How does a protein grip a surface that is both greasy and charged? This site on an MmcQ/YjbR family DNA-binding protein from Streptosporangium sets leucine and phenylalanine beside several acidic side chains, which are costly to strip of water. Our binder is a nanobody. Nothing here was measured: the structures and all effects on binding are a model's predictions.

Target sequence: MAVVDDVRALGIELERSYHAYVRGRLKFRVGQIVYAAFSVDESVMGFAFPKEERAALVVGDPRKFQMPAASELRFNWVHADLALLEPAEAREFVVDAWRMVVPNKLSRAYDLAHPDGPG

Starting nanobody: EVQLVESGGGLVRAGGSLRLSCAASLRTGSIVIMGMGWFRQDPGKEREFVAAIRIFSSRTSYPDSVKGRFTISKDNARNAVYLQMNNLKPEDTAVYYCAVSTRYSSREESFAYWGQGTQVTVSS

Computed backbone of the complex, before any changes:
Amino acid sequence: MAVVDDVRALGIELERSYHAYVRGRLKFRVGQIVYAAFSVDESVMGFAFPKEERAALVVGDPRKFQMPAASELRFNWVHADLALLEPAEAREFVVDAWRMVVPNKLSRAYDLAHPDGPG
Amino acid sequence: EVQLVESGGGLVRAGGSLRLSCAASLRTGSIVIMGMGWFRQDPGKEREFVAAIRIFSSRTSYPDSVKGRFTISKDNARNAVYLQMNNLKPEDTAVYYCAVSTRYSSREESFAYWGQGTQVTVSS
């Protein structure tokens, strides 16, 4: 089961990525784009995810994954309960969310440096 | 539970092509297919990773031994994946297995459901 500390370092280590806190909530950003965000109690991770695919993900495991709030539906975004993810899964979702907000060149450079993924 | 139906194996001359297909069907019970892939095995040897695709992102992965020759693709409407194998070599002779991962992971051990395999034979 995952906790925010399983992914916290990725939010700084990924190219162009940094931490931000907004009203006590941790966010991972590239420039002005948030690609991961956490609830105040850090139990829920919101993350960039193709909006065309998210309904299938949520229907497949609605305990683990949830649709975002109505105000977020137009964005590439989905929620997950961190406690229901393995740490390695949480890391893979974070890296793939980051790939959505950086040029493909950076995504490919990451793959070359991490042939077995983020661990 | 996931049922895997494989097809497309056979005998081909070196330099030729084959296309393998694998369709996954889900029975009752909540299982989310996160990835599909192909592995191969010669008798008496370790199983070798051949190709994988993430269902939701279409990201693909290949070892150097097949990169540039093999292409994995998906059809999400059918829960199916295909392996296009070009410029086949005798070394590609093996039983090819389709596999499904229900974990969002790039790691081989995440593949939990396996087909029965299809023989590919490449003659010189």

Numbering runs sequentially along each chain, with no antibody scheme. Each trial is compared with the reference, the best design so far.

## Trial 1: Moving aromatics

What does Phe56→Tyr + Ser105→Gly + Ser106→Tyr do to the nanobody? Computed binding goes down sharply. In the reference, CDR2's Phe56 rests against target Phe49, Glu53 and Leu57, while CDR3's Ser106 hydrogen-bonds to target Glu92 and Ser105 grazes it. The variant has no reliable pose, so the cause stays open.

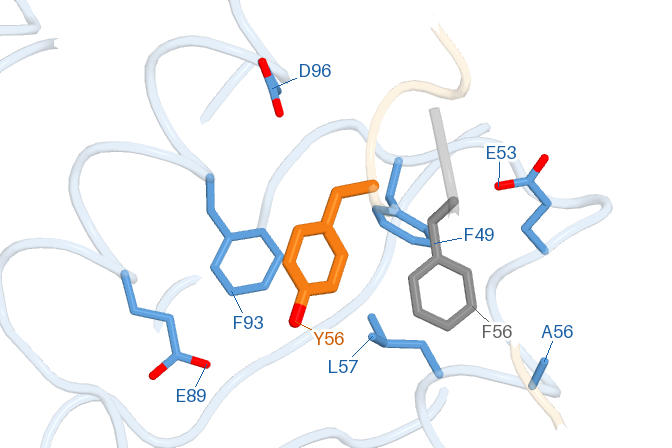
Phe56→Tyr near target Phe49, Glu53 and Leu57, with the old side chain gray, the new one orange and target residues blue. Dashes in these pictures mark polar contacts in a single prediction; the text goes by what most predictions agree on, which may be fewer bonds.

## Trial 2: An added methyl

And Ser106→Thr alone? Computed binding holds about level. The hydrogen bonds to target Glu92 go, but binder Arg103 gains a salt bridge to target Glu86, and binder Arg107 bonds to the backbone of target Asp116, perhaps compensating. The starting design remains the reference.

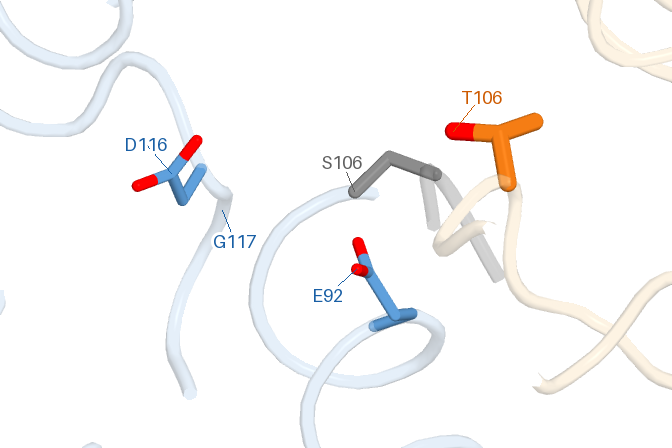
Ser106→Thr with target Glu92 and Asp116.

## Trial 3: Reversing a charge

How does Arg59→Asp + Ser106→Tyr fare? Computed binding goes far down, with no dependable pose. CDR2's Arg59 lies against the like-charged target Arg99 but pairs with target Asp111, which aspartate could repel. Tyr106, shared with trial 1, is also a suspect.

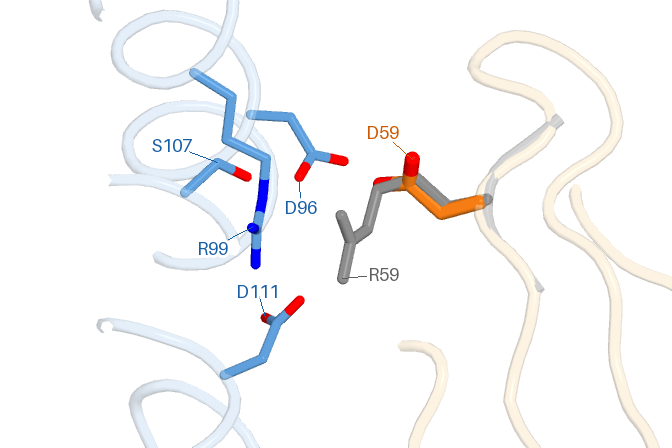
Arg59→Asp overlaid on the reference pose, near target Arg99 and Asp111.

## Trial 4: Facing the acidic helix

What about Arg54→Ser + Ser57→Glu + Tyr104→Val? Computed binding drops steeply, and the model cannot place the binder confidently. CDR2's Arg54 had formed salt bridges with target Glu92 and Asp96. CDR3's Tyr104 had covered target Glu92, Phe93 and Asp96, hydrogen-bonding to the last. Serine and valine offer little substitute, and binder Glu57 may add repulsion near that aspartate.

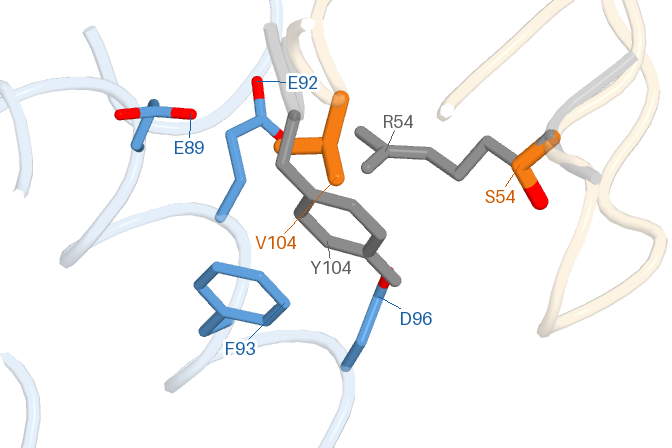
Tyr104→Val + Arg54→Ser overlaid on the reference pose, with target Glu92, Phe93 and Asp96.

## Trial 5: Nonpolar side chains

Where does Val32→Ile + Met34→Phe + Arg103→Ile lead? Computed binding goes up, making this the new reference. In CDR1, residue 32 trades target Asp61 for Leu57 and Phe65, plausibly better company for a hydrocarbon. Phe34 keeps target Leu57 but loses Phe65. CDR3's Ile103 only brushes target Glu89, which loses its backbone hydrogen bond with binder Tyr104. No single replacement can claim the gain.

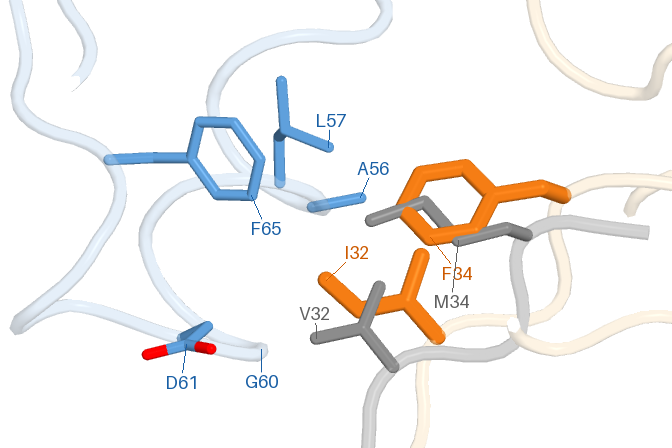
Val32→Ile + Met34→Phe beside target Leu57, Gly60 and Phe65.

## Trial 6: Histidine in CDR2

What follows from Arg54→His? Computed binding goes down. Both salt bridges, to target Glu92 and Asp96, disappear, though binder Tyr104 regains its backbone bond. Histidine is shorter and mostly neutral, so reach and charge probably matter here.

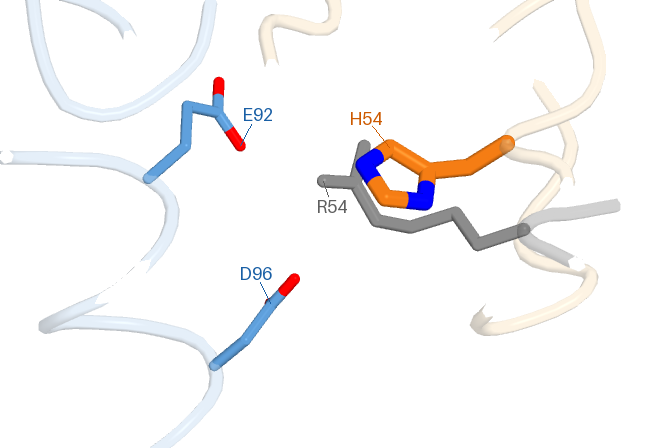
Arg54→His opposite target Glu92 and Asp96.

## Trial 7: Exchanging rings

How about Phe56→His + Tyr104→Ile + Arg107→His? The result is a large fall in computed binding and an uncertain pose. Binder Arg107 had only skimmed target Asp116, so the likelier causes are a more polar ring against target Phe49 and Leu57, or the loss of tyrosine's ring and hydroxyl.

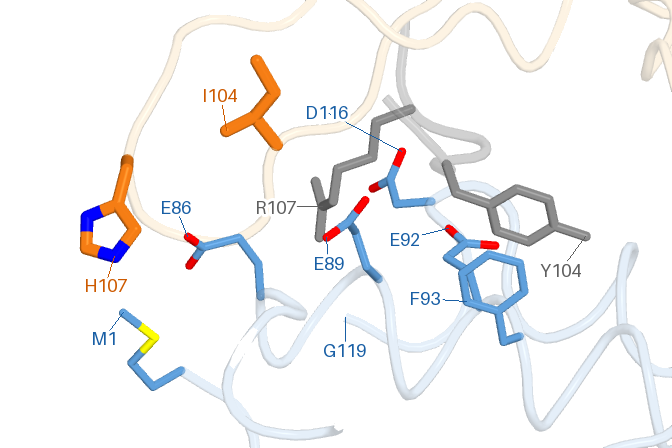
Tyr104→Ile + Arg107→His overlaid on the reference pose, with target Glu92, Phe93 and Asp116.

## Trial 8: Along CDR1

What comes of Ser30→Asn + Ile32→Met? Down goes computed binding. Asn30 loses serine's faint touch on target Gly60, and Met32 meets target Asp61 instead of Phe65. Branched isoleucine may fit this patch better than flexible methionine.

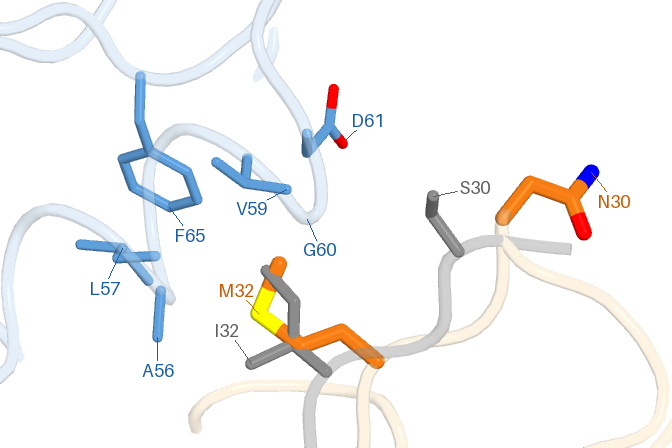
Ile32→Met + Ser30→Asn near target Gly60, Asp61 and Phe65.

## Trial 9: Two serines

What happens with Ser58→Gly + Ser106→Thr? Computed binding rises, and both enter the reference. Neither new residue holds a steady contact, and the hydrogen bonds from position 106 to target Glu92 go. Elsewhere, binder Ile103 settles against target Glu86 and Glu89 and Tyr104 recovers its backbone bond, while Arg54 releases target Asp96. The loops may have shifted, but the contacts give no direct explanation.

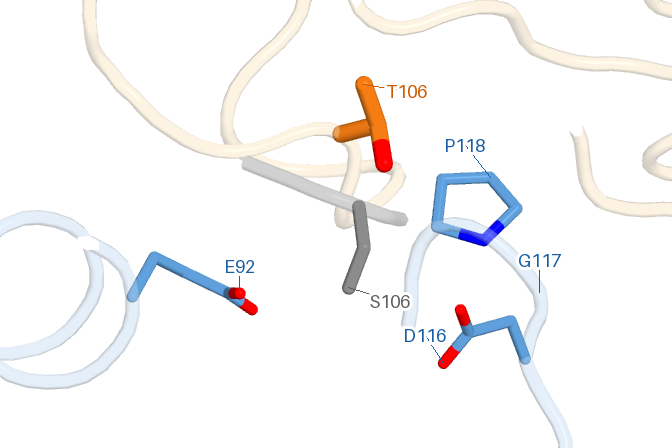
Ser106→Thr with target Glu92, Asp116 and Pro118.

## Trial 10: Close relatives

How does Ile32→Val + Arg54→Lys + Ile103→Leu compare? Computed binding goes down. Lys54 bridges both target Glu92 and Asp96, and Leu103 keeps isoleucine's partners. However, Val32 loses target Leu57 and Phe65, and binder Phe56 leaves target Ala56. Thinner nonpolar packing is the likely cost.

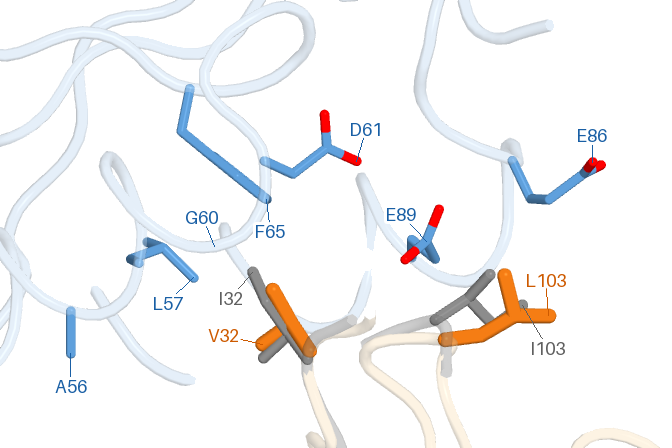
Ile32→Val + Ile103→Leu with target Leu57, Phe65, Glu86 and Glu89.

## Trial 11: Along CDR3

And Tyr104→His + Glu108→Asp + Glu109→Asp? Computed binding falls a long way. Histidine keeps the hydrogen bond to target Asp96 but loses Phe49 and Glu89, and binder Ile103 comes off both its glutamates. Positions 108 and 109 have no steady contact before or after, which suggests the smaller ring is responsible.

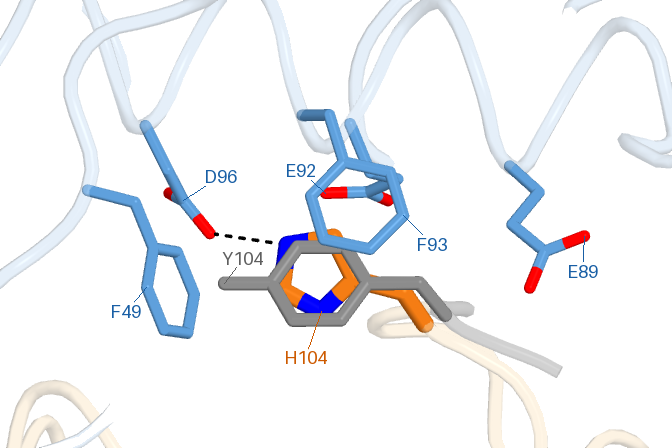
Tyr104→His among target Phe49, Glu89, Phe93 and Asp96.

## Trial 12: Across CDR1 and CDR2

What does Gly29→Ser + Arg54→Lys + Ser57→Ile bring? Computed binding goes up, and the reference takes all three. Lys54 pairs with target Glu92 and Asp96, where arginine held only the former. Binder Ile57 reaches target Pro50 and Asp96, which serine did not, while Ser29 has no lasting contact. Since Lys54 also appeared in trial 10, it is no guarantee of a gain.

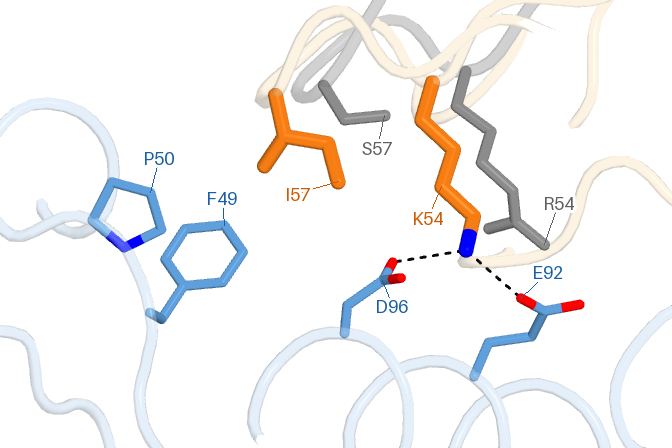
Arg54→Lys + Ser57→Ile with target Pro50, Glu92 and Asp96.

## Trial 13: A cation in CDR3

What is the effect of Ser30→Thr + Tyr104→Arg? Computed binding plunges, leaving no trustworthy pose. Binder Ser30 had hardly met target Gly60, so suspicion falls on position 104. Arginine complements the nearby acids but probably cannot match tyrosine's fit against target Phe93.

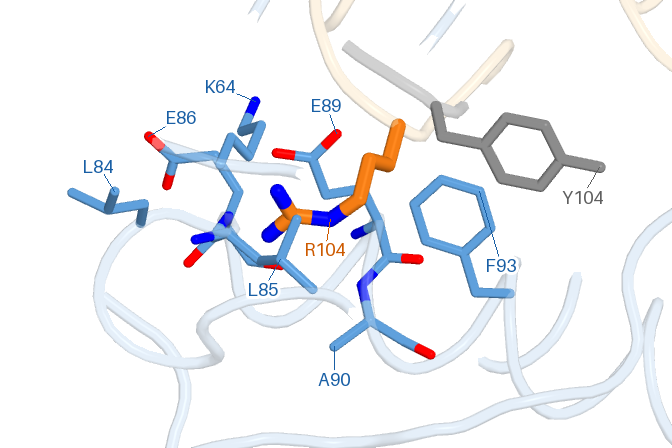
Tyr104→Arg overlaid on the reference pose, near target Glu86, Glu89 and Phe93.

## Trial 14: Position 57 alone

What if we apply just Ile57→Ser? Computed binding goes down as the contacts with target Pro50 and Asp96 vanish. This isolates isoleucine's contribution, probably nonpolar surface laid against the proline ring.

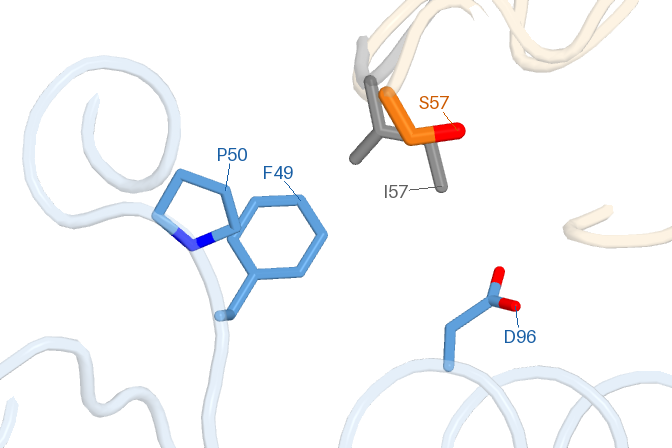
Ile57→Ser beside target Pro50 and Asp96.

## Trial 15: Adjacent positions

How does Ile103→Tyr + Tyr104→Arg turn out? Computed binding goes down heavily, and no pose is convincing. Binder Ile103 had leaned on target Glu86 and Glu89. A tyrosine there apparently cannot stand in for the one lost next door.

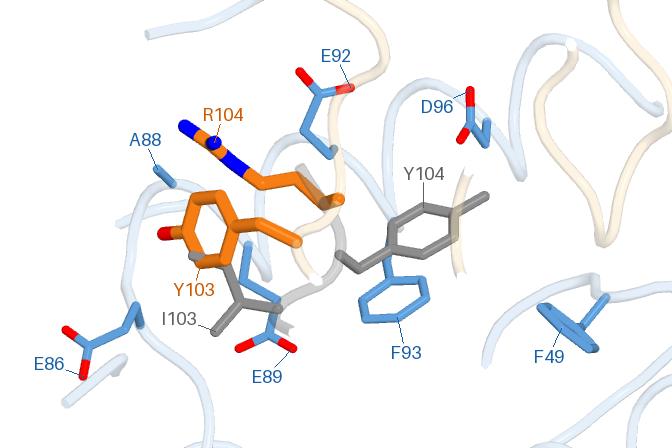
Tyr104→Arg + Ile103→Tyr with target Glu86, Glu89 and Phe93.

## Trial 16: Replacing a glycine

What does Gly35→Ile do? Computed binding goes up, and the replacement stays. This CDR1 position has no steady target contact either way. Yet binder Phe34 now reaches target Phe93 and Lys54 nestles against target Asp96, although binder Arg107 loses its bond to target Asp116. Isoleucine may brace the loops from behind.

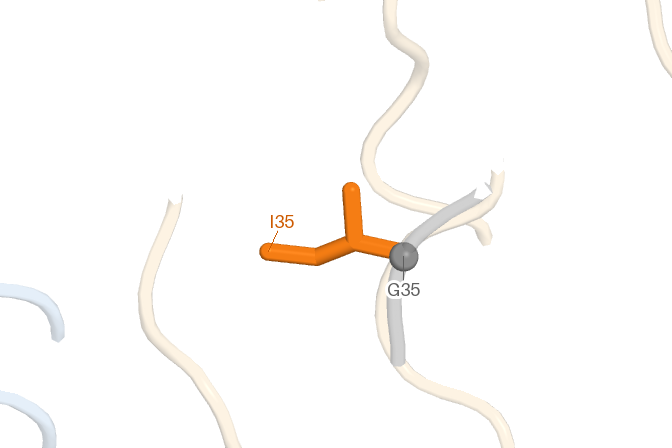
Gly35→Ile, with no target residue close enough to draw.

## What this target wants

The best design combines trials 5, 9, 12 and 16, and its computed binding is far above the start. In its confidently predicted interface, binder Thr106 hydrogen-bonds to target Glu92, and framework Arg78 pairs with target Glu53.

Final nanobody: EVQLVESGGGLVRAGGSLRLSCAASLRTSSIIIFIMGWFRQDPGKEREFVAAIKIFIGRTSYPDSVKGRFTISKDNARNAVYLQMNNLKPEDTAVYYCAVSTIYSTREESFAYWGQGTQVTVSS

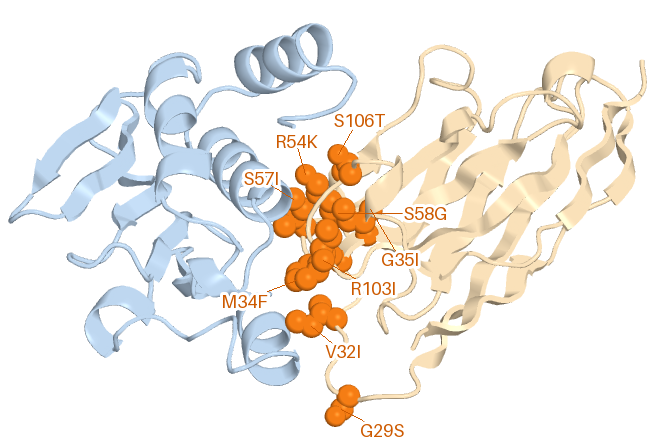
The final complex, with the target pale blue, the binder pale orange and changed side chains as orange spheres.

The predictions favor nonpolar cover from binder Ile32, Phe34, Phe56 and Ile57 over target Phe49, Pro50, Leu57, Phe65 and Phe93, apparently supported by Ile35. For the target's acids, they favor a long cation at binder position 54 facing Glu92 and Asp96, with Arg59 retained near Asp111 and Ile103 against Glu86 and Glu89. Binder Tyr104 serves both chemistries through its ring and hydroxyl.

Every variant replacing that tyrosine fares far worse in the model, though each carries other changes too. The predictions also argue against histidine at binder position 54 and serine at 57 and, less cleanly, against valine or methionine at 32 and tyrosine at 106.